Interviewer: The target is a STAS domain-containing protein from Gammaproteobacteria: MAKNSKKNKSTAQDITIDCGDLLDISMVNEINQKLKESLSAGRDISINISNIERIDTAGAQMLCAFYQDAKSKKIKCEWTPPSGIFSKSIEQLGLSEHLEIPATS

The starting minibinder is: MSVFERILERYFRDDRPEWRELLSAAVRAIDSGSGDDYLALERAYRRLSRPAPAKVRKVLRLALVARQNERGDLSDDEAEAAIEEIIGEDESQ

This is the structural model for those sequences.
Amino acid sequence: MAKNSKKNKSTAQDITIDCGDLLDISMVNEINQKLKESLSAGRDISINISNIERIDTAGAQMLCAFYQDAKSKKIKCEWTPPSGIFSKSIEQLGLSEHLEIPATS
Amino acid sequence: MSVFERILERYFRDDRPEWRELLSAAVRAIDSGSGDDYLALERAYRRLSRPAPAKVRKVLRLALVARQNERGDLSDDEAEAAIEEIIGEDESQ
């Protein structure tokens, strides 16, 4: 029996939320539910924003509210490298610093 | 009076209804956490006849401050300072 908790900690203990390619009104209810469930699990969270092709104002605000909740609960939340479209849209909305995502793509 | 109501009364009092509606929808969405309210927020954004990007940015950020204050993560003084900073940002920079 191998108890290698340090080696197995980084991936098996994180919750991954895949935002897919559309973080907009067509998907906001589904993604919102996943985000809310991840905050209840008490584990570190990784948000996959690397494949996003479209994001709207509602999607952006939803991620900001989620990130505030994660910080309030002391839950570590990390972002995968953002797609170019995600970075451009979030920067245009002035929300990059709220999500702590680098301004470069 | 809530921080949201103060923002609305002090800084959006004379704005067009569409801007006041955007702020209200943003606050409601993050307060409820409801997907339907996020849909309403997007619809309010799409109803802007002239979506000034810098002003949209201020509205979204102000709503986040109001939520932080309501939850107790930001004191009244901290929220007021954040609001003044957001409102005072030069939209040309």

Designer: Every structure and outcome here is a computed prediction, and real binding may differ.

Interviewer: Does the binder mutation Y38→V weaken or strengthen binding?

Designer: It weakens predicted binding greatly. In the parent, our best design so far, Y38 on helix 3 lies against target V28, A58, Q61 and M62. Valine reaches only the last two and the pose shifts, suggesting this patch needs a larger side chain.

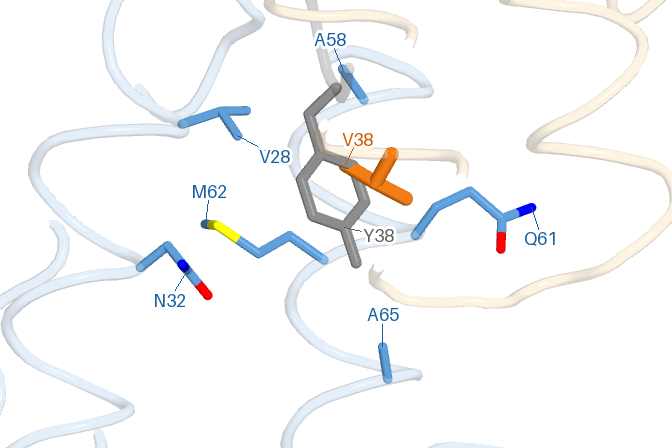
Y38→V near target V28, A58, Q61 and M62, with the old side chain gray, the new one orange and target residues blue. Here and below, any dashes link polar atoms that lie close in one sampled model; the text follows the consensus of the predictions, so the two can differ.

Interviewer: Is E42→R a good idea or a bad one?

Designer: A bad one; predicted binding drops sharply. E42, on helix 3, sits near target D56, a like charge, but hydrogen-bonds to the backbone of T57 and A58. Arginine keeps only the contact with target I25. Those bonds apparently outweigh the repulsion.

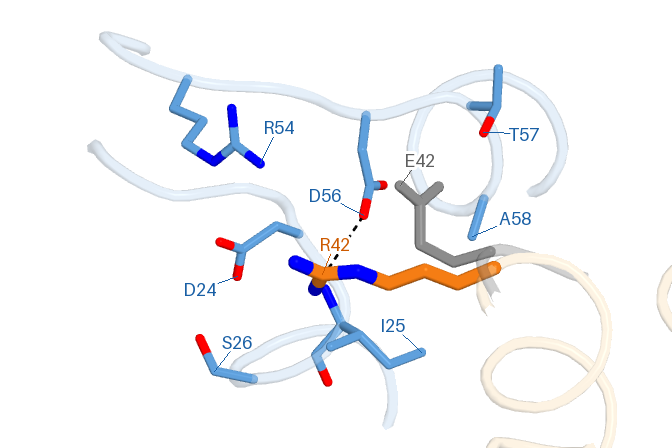
E42→R near target I25, D56, T57 and A58.

Interviewer: Is the candidate with Y45→F and R71→K a poorer binder than the parent?

Designer: No, it is predicted to be equivalent. Phenylalanine, on helix 3, only grazes target T57, where tyrosine rested. Lysine, on helix 4, keeps the salt bridge to target D69 but loses the hydrogen bond to S72. Both losses seem tolerable.

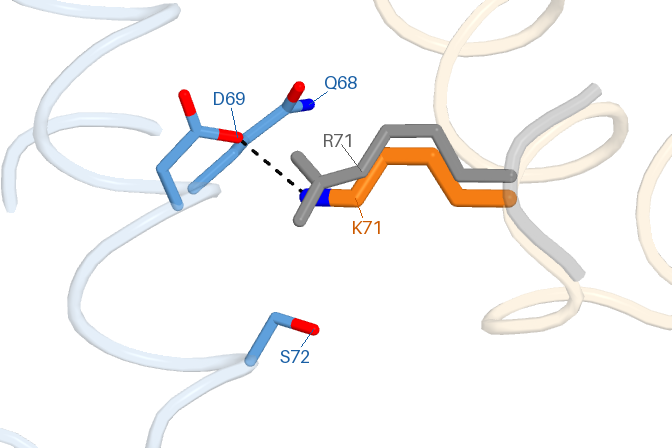
R71→K near target D69 and S72.

Interviewer: Do R46→V and R67→I compromise recognition?

Designer: Yes, severely: the prediction finds no reliable binding mode. R46, on helix 3, only skims target I25 and D56, while R67, on helix 4, forms a salt bridge with D69. Losing that bridge may matter, but the two mutations can't be separated.

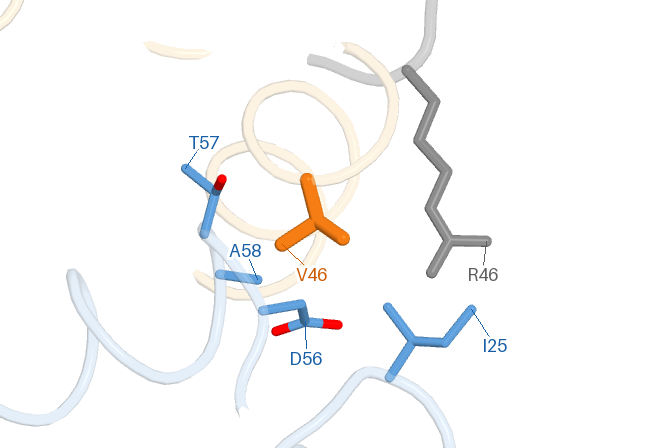
R46→V, laid onto the parent's pose, near target I25 and D56.

Interviewer: Would I30→V with L41→M improve our hit?

Designer: No, it's a lateral change in the predictions. Valine, on helix 2, keeps isoleucine's contacts with target Q61 and A65. Methionine, on helix 3, adds target T57 to leucine's Q61 contact. Gains and losses elsewhere seem to cancel.

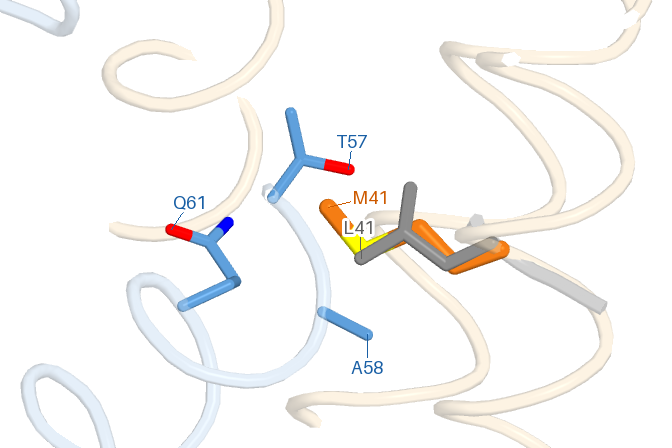
L41→M near target T57 and Q61.

Interviewer: Does Y38→A loosen or tighten the grip?

Designer: It is expected to loosen it greatly, with no dependable pose. As with valine, I infer that a small side chain can't cover the target patch around A58, Q61 and M62.

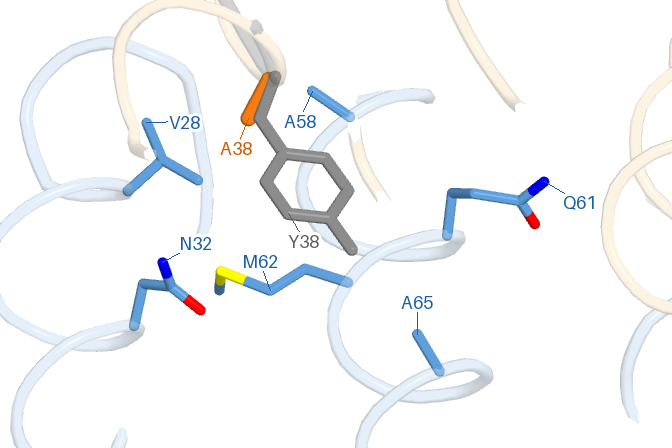
Y38→A, laid onto the parent's pose, near target V28, A58, Q61 and M62.

Interviewer: Do L39→K and P53→R weaken or strengthen binding?

Designer: They strengthen predicted binding, making this the new parent. Lysine, on helix 3, meets target I25 and V28 as leucine did, probably through its hydrocarbon stem. Position 53, on helix 4, has no stable contact before or after. Binder E42 gains a hydrogen bond to target T57 and loses one to A58. Neither mutation can be credited alone.

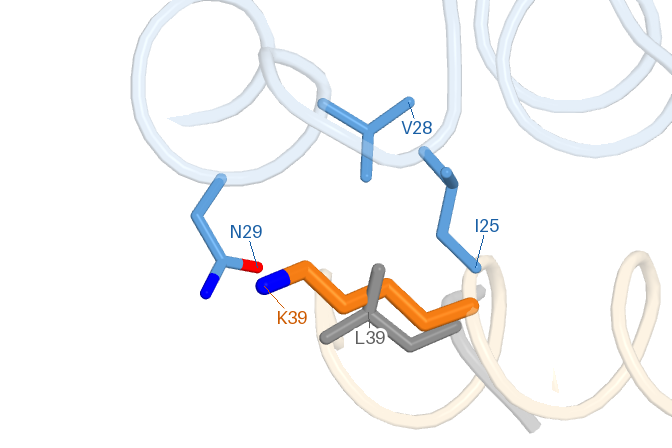
L39→K near target I25 and V28.

Interviewer: K39→E with L64→M: good idea or bad?

Designer: Bad; modelled binding falls steeply. The shorter glutamate keeps target I25 but loses V28. On helix 4, methionine retains target C64 and H98 but gives up leucine's contacts with Q61 and Q68, including a backbone hydrogen bond. Either loss could be responsible.

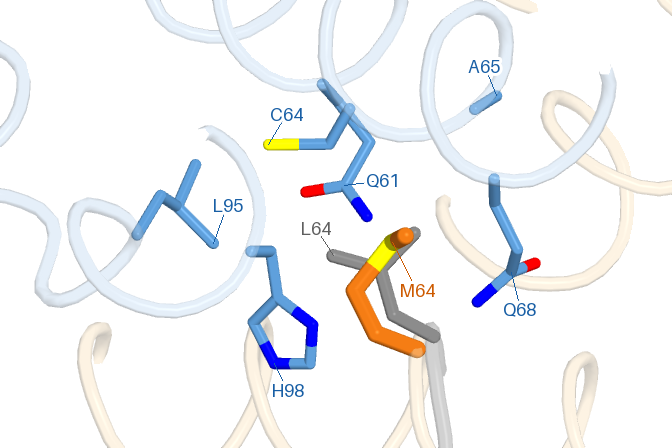
L64→M near target Q61, C64, Q68 and H98.

Interviewer: Is the candidate with L60→G and A63→L a poorer binder?

Designer: Yes, much poorer by prediction. L60, on helix 4, nestles against target Q61, L93 and L95, which glycine scarcely reaches. Position 63 only brushes target Q61 either way. Lost hydrophobic packing is a plausible cause, and glycine may also destabilize the helix.

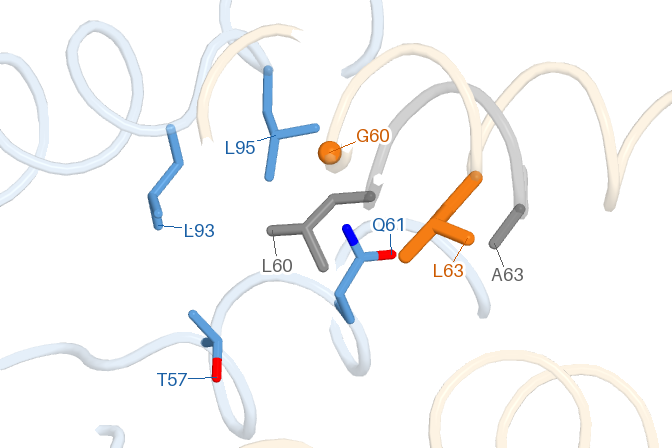
L60→G and A63→L near target Q61, L93 and L95.

Interviewer: Does S34→D compromise recognition?

Designer: No, predicted recognition is unaffected. Either residue in this loop makes only glancing contact with target N32 and K36, and the new charge forms no salt bridge.

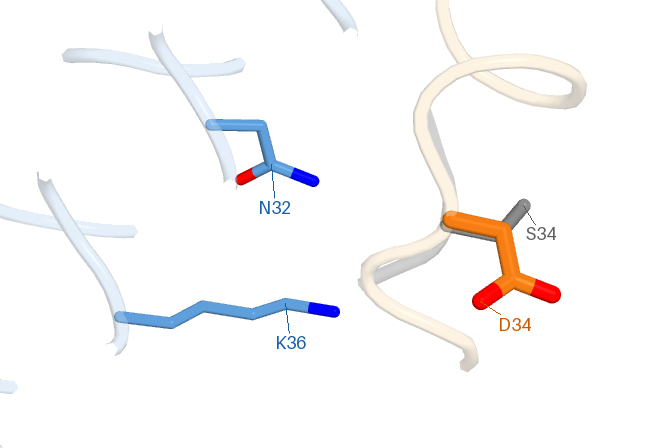
S34→D near target N32 and K36.

Interviewer: Would Y38→F improve on the parent?

Designer: No, it's a sideways move in computed binding. Phenylalanine keeps target A58, Q61 and M62 and adds A65. Alongside valine and alanine, this suggests the large ring matters and the hydroxyl is dispensable.

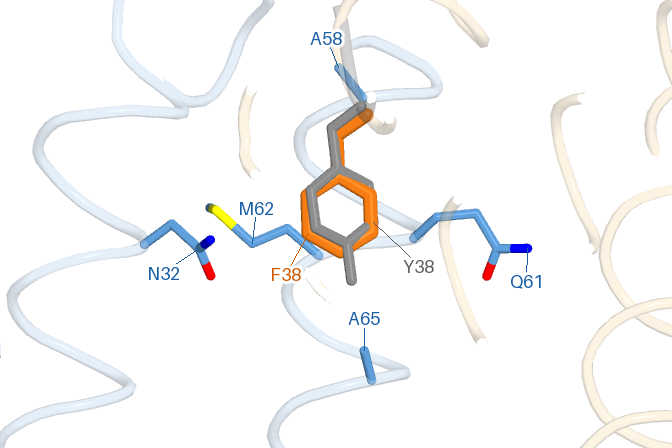
Y38→F near target A58, Q61, M62 and A65.

Interviewer: What does R43→D do to the grip?

Designer: It weakens the predicted grip. Arginine, on helix 3, just brushes target I25, and aspartate makes no lasting contact. That alone explains little, though binder K39 also loses target V28. Extra negative charge near target D56 might contribute.

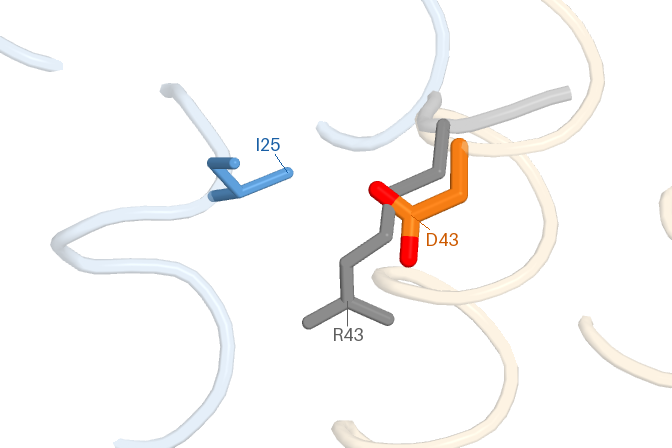
R43→D near target I25.

Interviewer: Does R71→K alone weaken or strengthen binding?

Designer: Neither; predicted binding is steady. This time lysine loses both the salt bridge to target D69 and the hydrogen bond to S72, so these links appear optional.

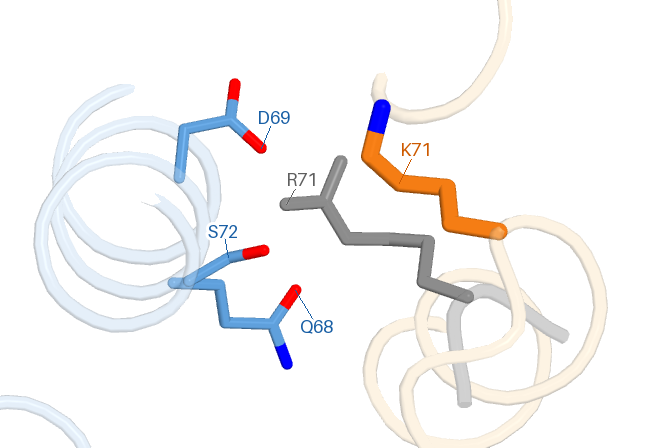
R71→K near target D69 and S72.

Interviewer: Is I30→V by itself a good idea?

Designer: Yes, predicted affinity rises, and this becomes the parent. Valine touches target Q61 and A65 just as isoleucine did, so its contacts don't explain the gain. It made no difference when paired with L41→M in the earlier parent, so the benefit may depend on context.

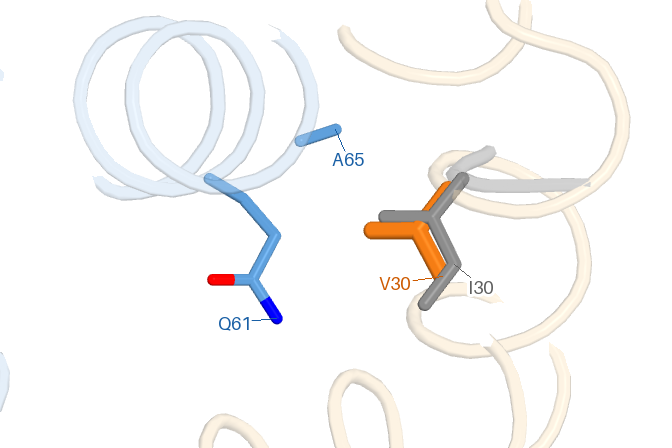
I30→V near target Q61 and A65.

Interviewer: Is the candidate with D36→R and L64→K a poorer binder?

Designer: Yes, far poorer in the model, with no trustworthy pose. In the parent, the backbone of D36, on helix 3, hydrogen-bonds to target N29, and L64 fits among target Q61, C64, Q68 and H98. Burying a charge there could be costly, but D36→R may share the blame.

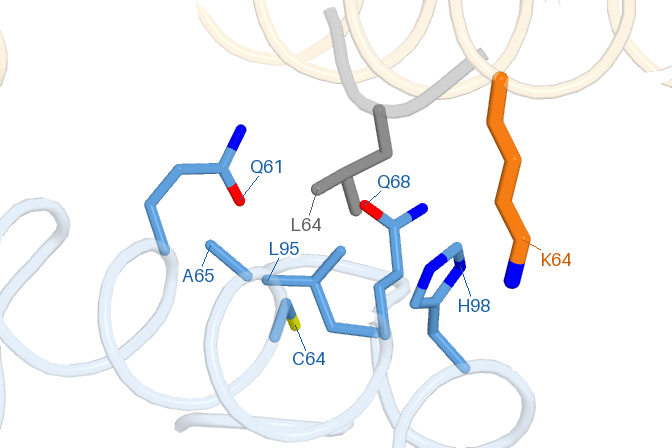
L64→K, laid onto the parent's pose, near target Q61, C64, Q68 and H98.

Interviewer: Do L41→F and R61→Y compromise recognition?

Designer: Yes, predicted recognition suffers badly. Phenylalanine adds target A58 to T57 and Q61. On helix 4, arginine hardly met target G94 and L95, whereas tyrosine hydrogen-bonds to the G94 backbone and leans on L95 and H98. However, binder Y38 loses target A58, and binder R57 its bond to the target Q92 backbone. The rings may be disturbing better contacts.

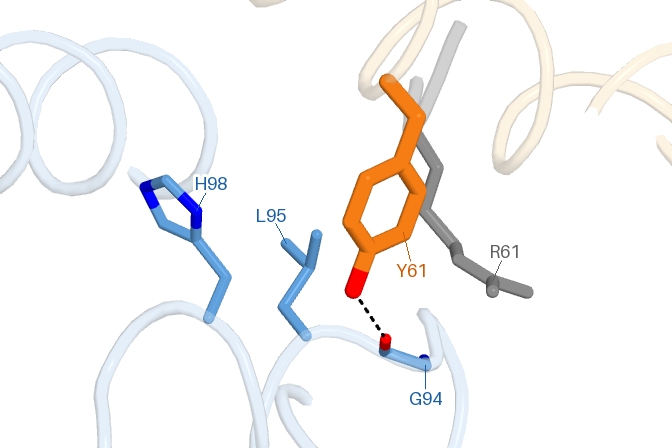
R61→Y near target G94, L95 and H98.

Interviewer: Would R43→V with L60→R improve our hit?

Designer: No, it's a large predicted setback. Valine loosens position 43's contact with target I25. Arginine at 60 keeps leucine's partners and adds hydrogen bonds to target T57 and the L93 backbone, while binder E42 loses its bond to the T57 side chain. A charge beside target L93 and L95 may cost more than it gains, though neither mutation is isolated.

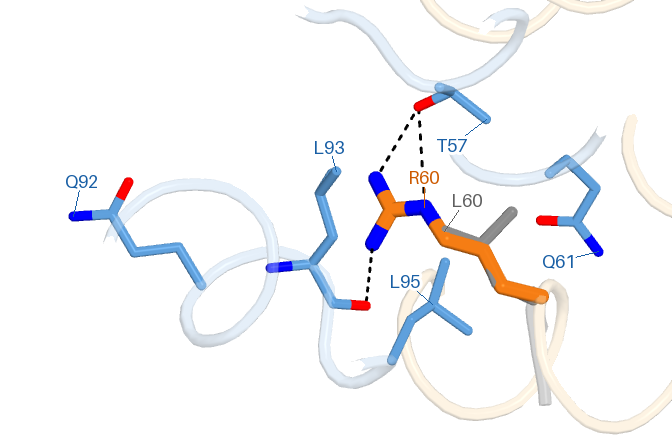
L60→R near target T57, Q61, L93 and L95.

Interviewer: Does S34→R loosen or tighten the grip?

Designer: Neither; the modelled grip is essentially unchanged. Like serine and aspartate, arginine only skirts target N32 and K36, so charge here seems unimportant.

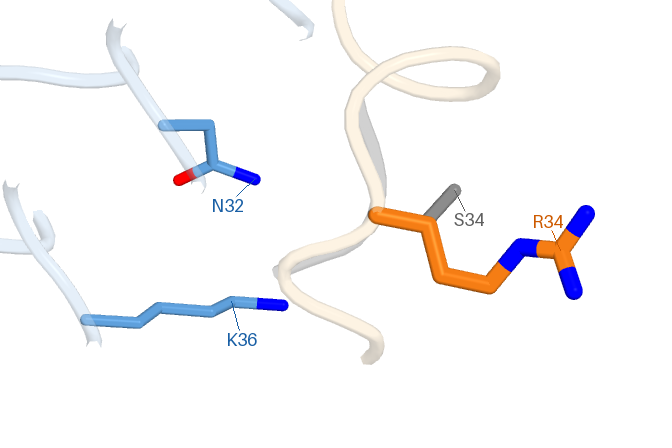
S34→R near target N32 and K36.

Interviewer: Which design is best overall?

Designer: The one carrying I30→V, L39→K and P53→R, predicted to bind far better than the start, with a confidently modelled interface: MSVFERILERYFRDDRPEWRELLSAAVRAVDSGSGDDYKALERAYRRLSRPARAKVRKVLRLALVARQNERGDLSDDEAEAAIEEIIGEDESQ

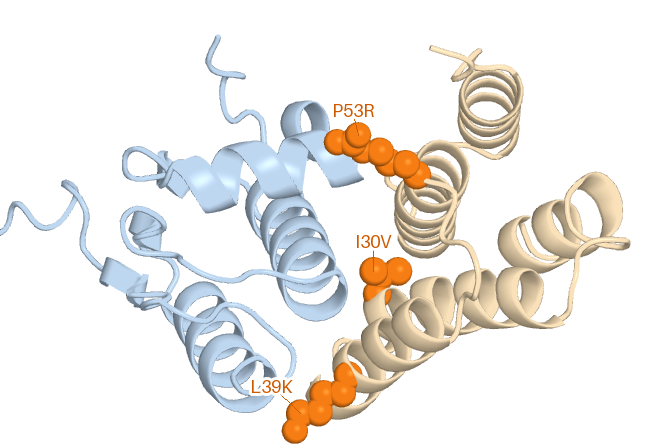
The final complex, with the target pale blue, the binder pale orange and side chains that differ from the start as orange spheres.

Interviewer: What does this target want from a binder?

Designer: The predictions most clearly favor an aromatic ring at binder position 38, over target A58, Q61 and M62, and glutamate at 42, hydrogen-bonding to target T57. They favor valine at 30, and lysine at 39 together with arginine at 53, which ends up against target Q92.

Paired mutations suggest, less firmly, keeping leucine at binder 60, against target Q61, L93 and L95, leucine at 64, against target C64 and H98, and arginine at 67, opposite target D69. Binder 34 accepts either charge, and 71 accepts lysine.

The predictions argue against small residues at 38, arginine at 42 and aspartate at 43, and tentatively against charges at 60 or 64 and rings at 41 and 61 together. Extra contacts alone don't ensure better predicted binding.